Scientist: The target is a GntR family transcriptional regulator from Actinomycetes.

Target sequence: MPNRPADYLRVVNGITEQINSGELAVGDKLPTYAQLADQYSVSVSTAQAALRILRDRGLVEGQQGKGTFVAEH

Starting antibody Fv, numbered sequentially along each chain: VH: DVQLQESGPGLVKPSQSLSLTCTVTGYSITSVSKWNWIRQFPGNELEWMGYIEYDGYISYNPSLKSRISITRDTSKNQFFLQLNPVTTEDTATYYCARSRFFPGILDYWGQGTLVTVSA VL: DIKMTQSPSLMSASPGEKVTMTCSASSSISLVYWYQQKPRSSPKPWIYLASNLASGVPARFSGSGSGTSYSLTISSMEAEDAATYYCQQSKRGISTFGAGTKLEIK

In silico complex, binder last:
């Protein structure tokens, strides 16, 4: 019974929609990997993969020791 | 302002299906959010039943997985609960409620509708 | 399966007393919420992400905790604080509530 759309895409799309709608504004801090995993019903490694994609697209950026934030555009 | 309202039959016979509608006004159910069903038993215990997300992704309480269905009609801005079959132990007040992905709290609740399961 | 245990199930406090109630999880959790419910009303959002007060919640309330142990504290009990308080966790898209703590005024 298990078939789902790729889980990392649900996280990517959800965060992208929040950024596009303005619910997440430039400079806002994103949830931790553990919190994203729980919010989207995915594994921590899936949440990590999703955030890597969002960084590669320039939608978020990391600040070492401080977390992941919505990037400027 | 976001408002949620439950509707449906208040009396259901054992072994039949319980069906409820949540009508949402002031916010599109296709905007990024989760659309939850919660019930409260006569002893006041709360049980989260499941949700449907803005994009159609569904999560169910494992204890209900064999009996529960949550669906939606985006053109009417409504989402639905079906529980089949029911027993008298399903007598409860049923709430629909919204949560966002972050912070995740159930921020808007309907007023609740009592469903009694009785022969 | 995450079990949430609220303690105590029932308590009373006089006006001005400090009130603390607890919520324990069977394993570590990261998304914790509290709700206040009065008779004949829907639960109200009260505390989100363990320690942040929802809109309109009096400053005498606070939340704390991490891992498996969380608490709600009222620094000075008021009559209007008499209610039932529920904790909720979410993990991997599955939510569970504690059984509630009913708080009465003496």
């Amino acid at each position: 019974m298990p078939n789902r759309p790729a889980d990392y895409l649900r996280v990517v799309n959800g965060i992208t929609e929040q950024i596009n709608s303005g619910e997440l504004a430039v400079g806002d801090k994103l949830p931790t990997y553990a919190q994203l995993a729980d919010q989207y019903s995915v594994s921590v490694s899936t949440a990590q993969a999703a955030l890597r994609i969002l960084r590669d697209r320039g939608l978020v950026e990391g600040q070492q020791g401080k977390g992941t934030f919505v990037a400027e555009h | 302002d976001v408002q949620l309202q439950e509707s449906g039959p208040g009396l259901v016979k054992p072994s039949q299906s319980l069906s409820l509608t949540c009508t949402v006004t002031g916010y599109s159910i296709t905007s990024v959010s989760k659309w939850n069903w919660i019930r409260q038993f006569p002893g006041n215990e709360l049980e989260w039943m499941g949700y449907i997300e803005y994009d159609g992704y569904i999560s169910y309480n494992p204890s209900l997985k064999s009996r529960i269905s949550i669906t939606r009609d985006t053109s009417k801005n409504q989402f639905f609960l079906q529980l089949n079959p029911v027993t008298t132990e399903d007598t409860a007040t049923y709430y629909c409620a919204r949560s966002r992905f972050f912070p995740g709290i159930l921020d808007y609740w309907g007023q609740g509708t009592l469903v009694t399961v009785s022969a | 399966d995450i079990k949430m245990t609220q303690s105590p199930s029932l308590m009373s406090a006089s006006p001005g007393e400090k009130v603390t109630m607890t919520c324990s999880a069977s394993s570590s959790i990261s998304l914790v919420y509290w709700y206040q419910q009065k008779p004949r009303s829907s639960p109200k959002p009260w505390i989100y992400l363990a320690s942040n007060l929802a809109s309109g919640v009096p400053a005498r309330f606070s939340g704390s905790g991490s891992g498996t142990s969380y608490s709600l504290t009222i620094s000075s009990m008021e009559a209007e604080d008499a209610a039932t308080y529920y904790c909720q966790q979410s993990k991997r898209g599955i939510s569970t509530f504690g059984a509630g703590t009913k708080l009465e005024i003496k």

Colleague: Every structure and outcome here comes from computer prediction, with nothing measured in an assay.

Scientist: The first step puts serine in place of light Leu31, which packs against target Gln35, Asp38 and Gln39, and isoleucine in place of light Arg92, which hydrogen-bonds to target Asp38, Ser41 and Val42. Is this a weaker or stronger partner?

Colleague: Weaker, the prediction says, so the starting design remains our template. Light Ser31 only grazes target Gln35, and light Ile92 keeps just the backbone bond to target Asp38. Serine is probably too small to cover that helix, though either replacement could be responsible.

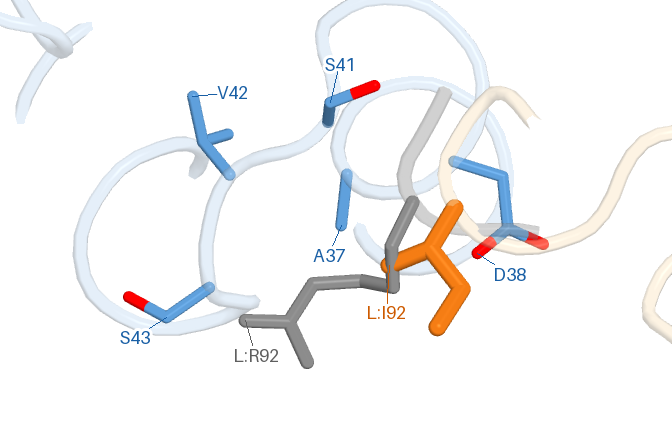
Isoleucine in place of light Arg92 near target Asp38, Ser41 and Val42, with the old side chain gray, the new orange and target residues blue. These views use one predicted model apiece and draw its polar contacts as dashes; the discussion ignores those that don't recur across predictions.

Scientist: Next come glycine in place of heavy Val32, which rests on target Glu17; isoleucine in place of heavy Phe101, which contacts target Gln39 and Tyr40; and tyrosine in place of light Leu49, which brushes target Gln35. Good or bad for binding?

Colleague: Bad, as modelled. Heavy Ile101 keeps both contacts and light Tyr49 hydrogen-bonds to target Gln39, but heavy Gly32 hardly reaches target Glu17. Losing side-chain bulk on the heavy loops may outweigh the gains.

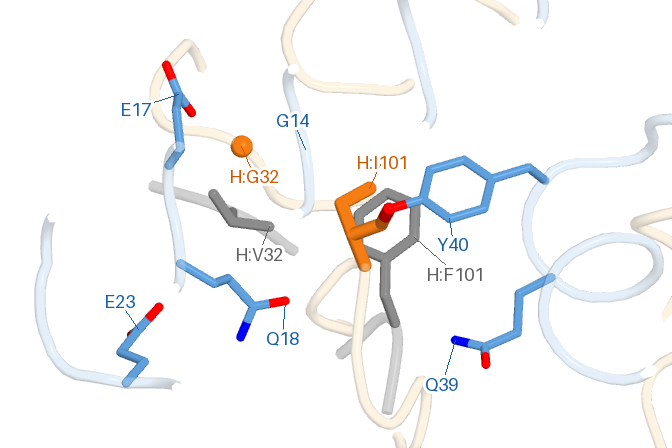
Isoleucine in place of heavy Phe101 and glycine in place of heavy Val32, near target Glu17, Gln39 and Tyr40.

Scientist: Take tryptophan in place of heavy Tyr54, which skims target Asn13 and Gly14, with proline in place of light Leu49, beside target Gln35. How does that stack up against the template?

Colleague: Behind it in predicted binding. Heavy Trp54 packs against target Asn13 and Glu17, but light Pro49 makes no lasting contact. Heavy Phe101 also loses its backbone bond to target Gln39, and light Leu31 leaves target Asp38, which may cost more than the larger ring adds.

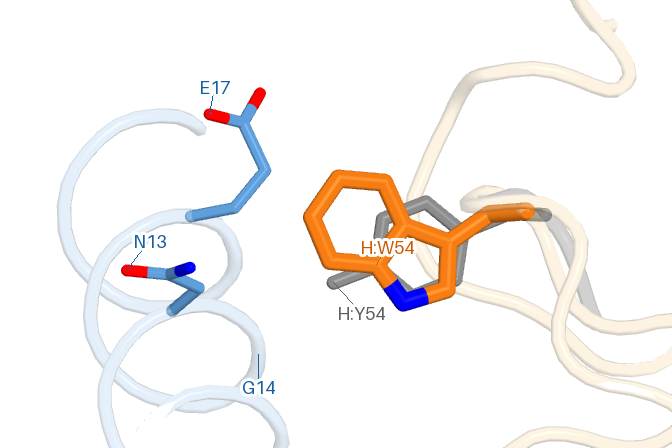
Tryptophan in place of heavy Tyr54, near target Asn13, Gly14 and Glu17.

Scientist: Now arginine in place of heavy Tyr57, which lies against target Arg4, Arg10 and Ser41, and asparagine in place of light Arg92, bonded to target Asp38, Ser41 and Val42. Does the modelled complex tighten or loosen?

Colleague: Neither; it is about unchanged, and the template stays. Heavy Arg57 packs against target Arg10 despite their like charges, as flat guanidinium groups can. Light Asn92 gives up the hydrogen bonds, while heavy Phe101 gains packing on target Gln39, so gains and losses may cancel.

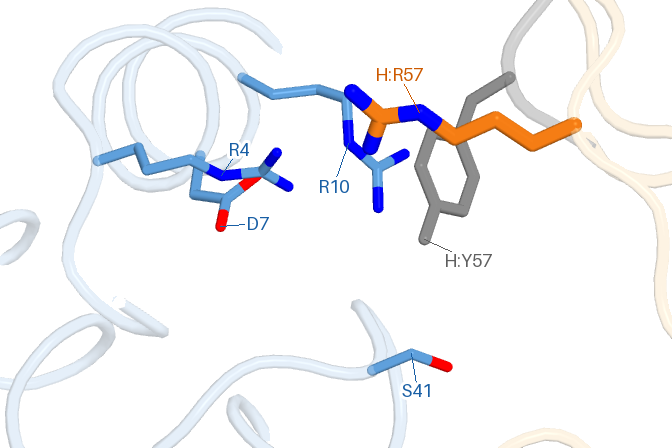
Arginine in place of heavy Tyr57, near target Arg4, Arg10 and Ser41.

Scientist: Judge glutamate in place of heavy Val32, against target Glu17, with alanine in place of light Ser30 and tyrosine in place of light Lys91. That serine hydrogen-bonds to target Asp38, and the lysine packs against it. Does binding drop?

Colleague: Yes, predicted binding drops sharply, and the pose shifts. Heavy Glu32 brings a negative charge close to target Glu17, while both light replacements largely abandon target Asp38. Repulsion and lost contacts plausibly add up, despite new salt bridges to target Arg4.

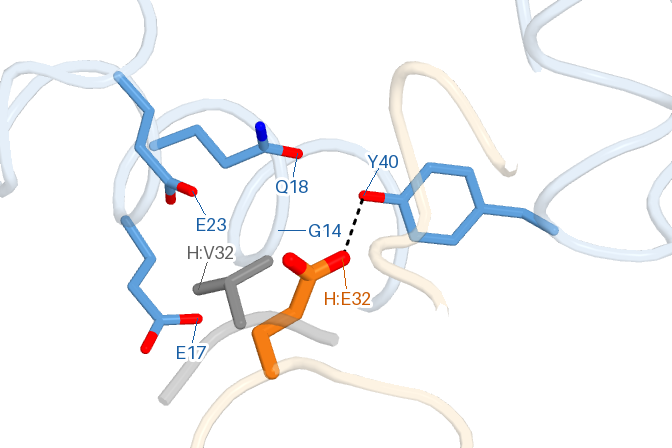
Glutamate in place of heavy Val32, near target Gly14 and Glu17.

Scientist: Return to arginine in place of heavy Tyr57 and asparagine in place of light Arg92, adding leucine in place of heavy Pro103, which just touches target Gln39. Does that impair binding?

Colleague: Yes, severely in the model. Heavy Arg57 forms a salt bridge with target Asp7 but sits near both target Arg4 and Arg10. Heavy Leu103 still only grazes target Gln39. Since the other two replacements were neutral together, the leucine is implicated, perhaps because proline holds the heavy CDR3 loop in shape.

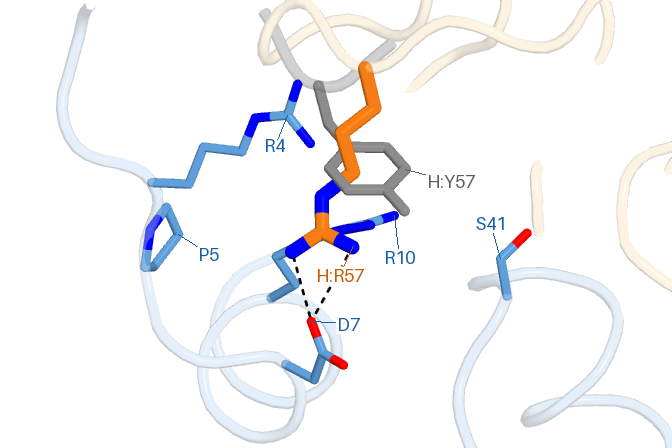
Arginine in place of heavy Tyr57, near target Arg4, Asp7 and Arg10.

Scientist: What about phenylalanine in place of light Val32, which has no stable target contact, and asparagine again in place of the hydrogen-bonding light Arg92? Weaker or stronger?

Colleague: Apparently neither, by prediction, so we keep the template. Light Phe32 stays off the target, and light Asn92 only brushes target Asp38 and Ser41. Heavy Glu53 and Asp55 gain salt bridges to target Arg4, which may compensate. Light Arg92 seems dispensable in this setting.

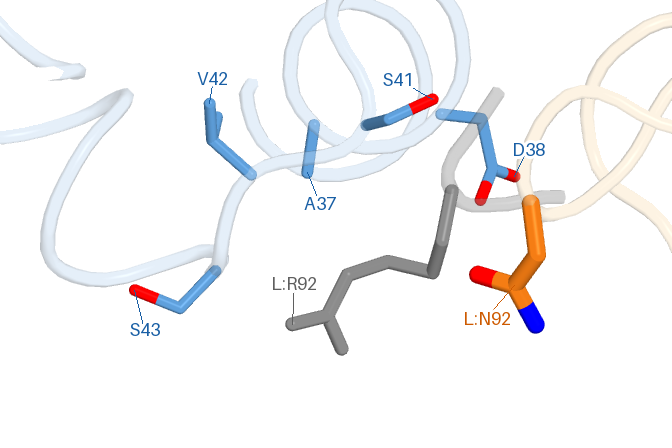
Asparagine in place of light Arg92, near target Asp38, Ser41 and Val42.

Scientist: Consider phenylalanine in place of heavy Tyr54, at the edge of target Asn13 and Gly14, and tryptophan in place of light Leu31, which covers target Gln35, Asp38 and Gln39. Good or bad?

Colleague: Very bad for predicted binding. Heavy Phe54 has no consistent contact. Light Trp31 keeps target Gln35 and Gln39 but loses target Asp38, as do light Lys91 and Arg92. The bulky ring may push the light chain away from that aspartate.

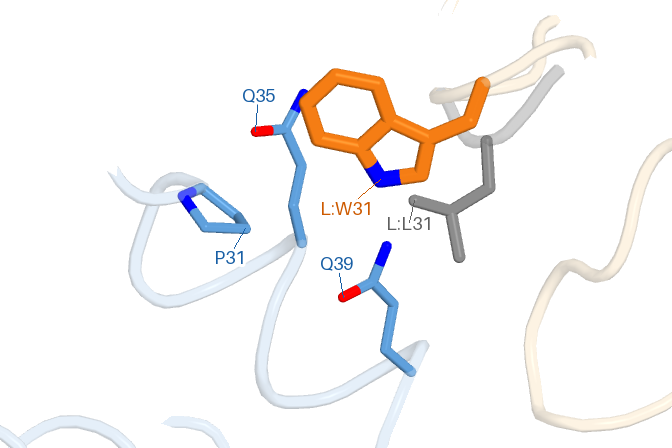
Tryptophan in place of light Leu31 near target Gln35 and Gln39, with the old binder laid onto the new pose.

Scientist: This step has leucine in place of heavy Tyr51, which grazes target Gln39; phenylalanine in place of heavy Tyr54, near target Asn13; and alanine in place of light Ser30, bonded to target Asp38. How does it compare with the template?

Colleague: It is predicted to fall behind. Heavy Leu51 loses contact, heavy Phe54 skims target Arg10, and light Ala30 skims target Gln35. Alanine has no hydroxyl to offer target Asp38, a likely contributor.

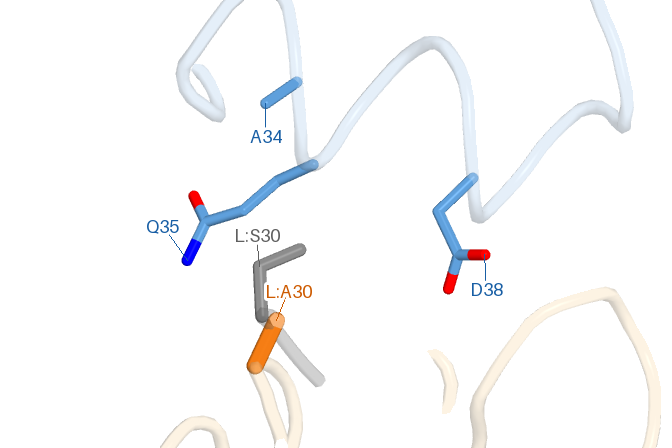
Alanine in place of light Ser30, near target Gln35 and Asp38.

Scientist: Then tyrosine in place of heavy Phe101, on target Gln39 and Tyr40, with phenylalanine in place of light Leu31 and histidine in place of light Lys91, both packed against target Asp38. Does the modelled complex tighten or loosen?

Colleague: It loosens. Light His91 hydrogen-bonds to target Asp38, but light Phe31 loses that residue, as tryptophan did. Heavy Tyr101 keeps target Tyr40 while dropping the backbone bond to target Gln39. The larger side chains may fit this helix less snugly.

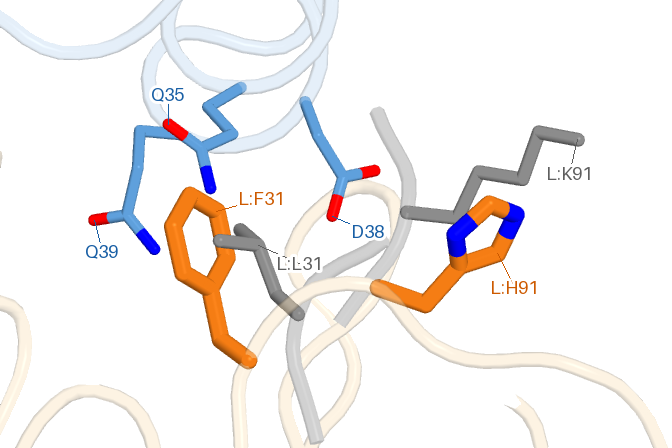
Phenylalanine in place of light Leu31 and histidine in place of light Lys91, near target Gln35, Asp38 and Gln39.

Scientist: Judge valine in place of heavy Phe101, threonine in place of light Leu31 and valine in place of light Leu49. Between them, the old residues touch target Gln35, Asp38, Gln39 and Tyr40. Does binding drop?

Colleague: Yes, steeply in the prediction. No reliable pose emerges, so new contacts cannot be described. Shrinking three side chains around one helix may remove too much packing.

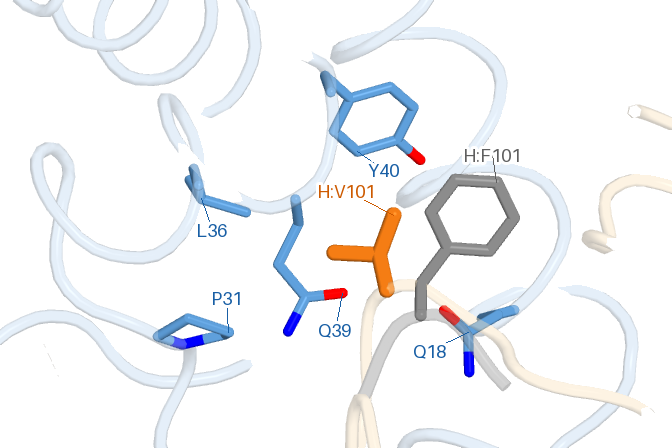
Valine in place of heavy Phe101, with target Gln39 and Tyr40.

Scientist: Next, histidine in place of heavy Tyr27, just touching target Glu23; isoleucine in place of heavy Pro103, beside target Gln39; and leucine in place of light Gly93, whose backbone bonds to that of target Asp38. Is binding impaired?

Colleague: Yes, it is expected to suffer greatly. The model cannot place the antibody with confidence, so contacts explain nothing here. Proline and glycine have unusual backbone preferences, and replacing them might distort both CDR3 loops.

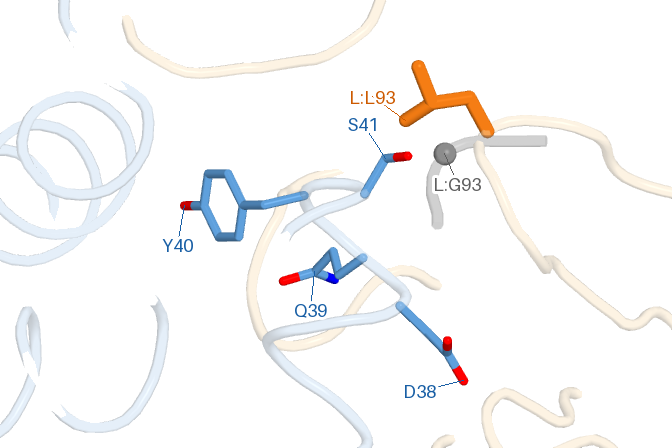
Leucine in place of light Gly93, with target Asp38 and Ser41.

Scientist: Take arginine in place of heavy Tyr57, against target Arg4, Arg10 and Ser41, now with leucine in place of heavy Arg100, which packs and forms a salt bridge with target Glu23. Weaker or stronger?

Colleague: Stronger, the model suggests, and both replacements enter the template. Heavy Arg57 packs against target Arg10, and heavy Leu100 against target Glu23 without the salt bridge. Heavy Phe101 adds packing on target Gln39, and the backbone bond to target Ser41 passes from light Arg92 to light Gly93. The fit may be better overall, but the contacts don't clearly explain the gain.

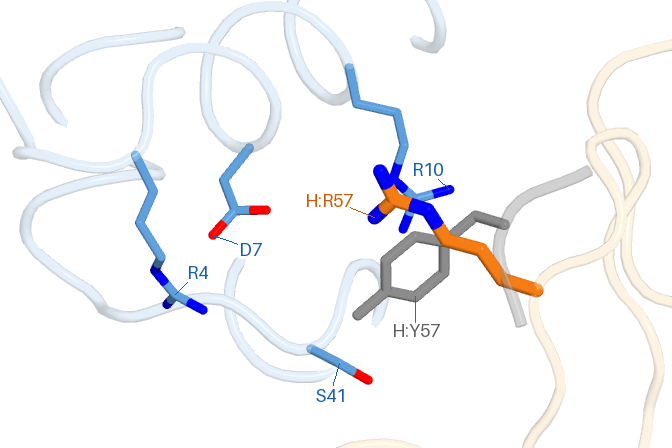
Arginine in place of heavy Tyr57, near target Arg4, Asp7, Arg10 and Ser41.

Scientist: On that template come leucine in place of heavy Val32, now against target Gly14 and Glu17; arginine in place of heavy Leu100, against target Glu23; and isoleucine in place of light Leu49, brushing target Gln35 and Gln39. Good or bad?

Colleague: Good for predicted binding, and all three carry forward. Heavy Leu32 extends the packing to target Gln18, heavy Arg100 restores the salt bridge to target Glu23, and light Ile49 remains marginal. Fuller helix coverage and paired charges probably help, though neither is isolated.

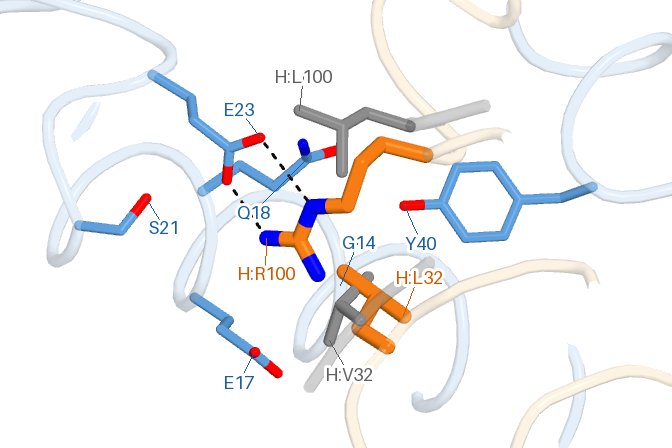
Leucine in place of heavy Val32 and arginine in place of heavy Leu100, near target Gly14, Glu17, Gln18 and Glu23.

Scientist: Now glutamate in place of heavy Asp55, which here forms a salt bridge with target Arg10, and leucine in place of light Ser30, hydrogen-bonded to target Gln35 and Asp38. How does it stack up against the template?

Colleague: Behind it, as computed. Heavy Glu55 keeps the charge yet scarcely touches target Arg10, while light Leu30 trades hydrogen bonds for packing on target Ala34 and Gln35. Both sites may prefer short polar side chains.

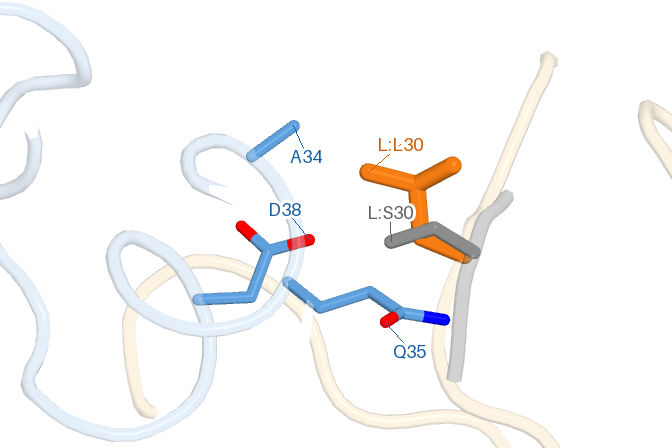
Leucine in place of light Ser30, near target Ala34, Gln35 and Asp38.

Scientist: Consider tyrosine in place of heavy Arg57, against target Arg10; leucine in place of heavy Phe101, on target Gln39 and Tyr40; and tyrosine in place of heavy Phe102, which contacts target Gln18, Leu24 and Pro31. Does the modelled complex tighten or loosen?

Colleague: It loosens greatly, leaving no trustworthy pose. Heavy Tyr57 was compatible with the starting pose, so suspicion falls on the phenylalanine replacements, which may disrupt closely fitted nonpolar packing.

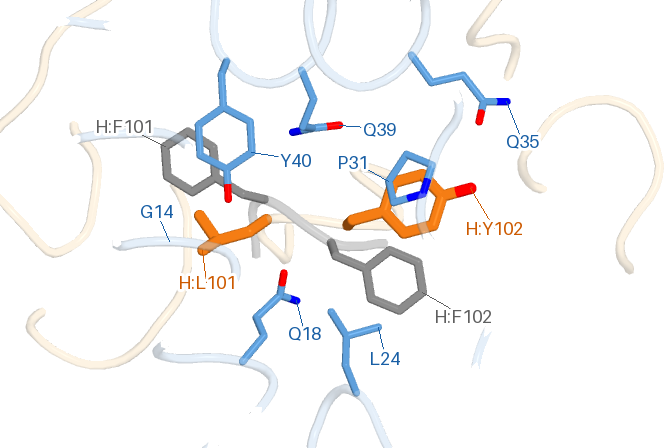
Tyrosine in place of heavy Phe102 and leucine in place of heavy Phe101, with target Leu24, Pro31, Gln39 and Tyr40.

Scientist: Which design is best overall?

Colleague: The template with heavy Leu32, heavy Arg57 and light Ile49, and with heavy Arg100 restored. It is predicted to bind far better than the start, through a confidently modelled interface.

Final sequence: VH: DVQLQESGPGLVKPSQSLSLTCTVTGYSITSLSKWNWIRQFPGNELEWMGYIEYDGRISYNPSLKSRISITRDTSKNQFFLQLNPVTTEDTATYYCARSRFFPGILDYWGQGTLVTVSA VL: DIKMTQSPSLMSASPGEKVTMTCSASSSISLVYWYQQKPRSSPKPWIYIASNLASGVPARFSGSGSGTSYSLTISSMEAEDAATYYCQQSKRGISTFGAGTKLEIK

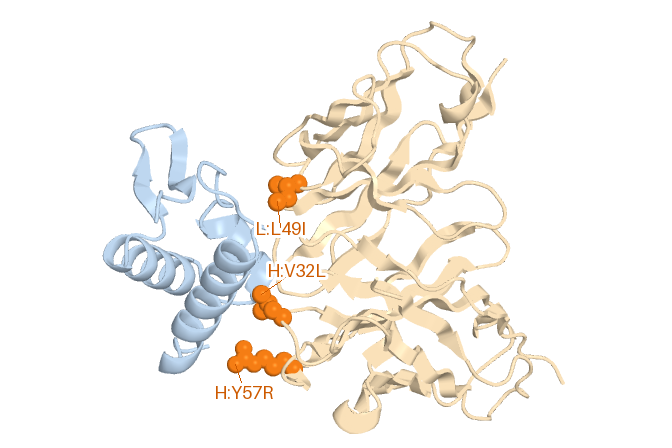
The whole final complex, with the target pale blue, the binder pale orange and side chains that differ from the start as orange spheres.

Scientist: What does this target want from a binder?

Colleague: The predictions favor phenylalanines at heavy 101 and 102, covering target Gln39, Tyr40, Leu24 and Pro31, and leucine at heavy 32 along target Gly14, Glu17 and Gln18. Around target Asp38, they favor a small hydrogen-bonding serine at light 30 and a medium-sized leucine at light 31. Heavy Lys34 adds a bond to the backbone of target Gln39. Heavy Glu53 and Asp55 pair with target Arg10, perhaps easing heavy Arg57 in beside it, and heavy Arg100 pairs with target Glu23, although leucine is tolerated there.

They argue against glycine or an acid at heavy 32, small or aromatic residues at light 31, and replacing light Ser30, heavy Phe101 or heavy Pro103. Because the replacements came in groups, most of these preferences remain inferences.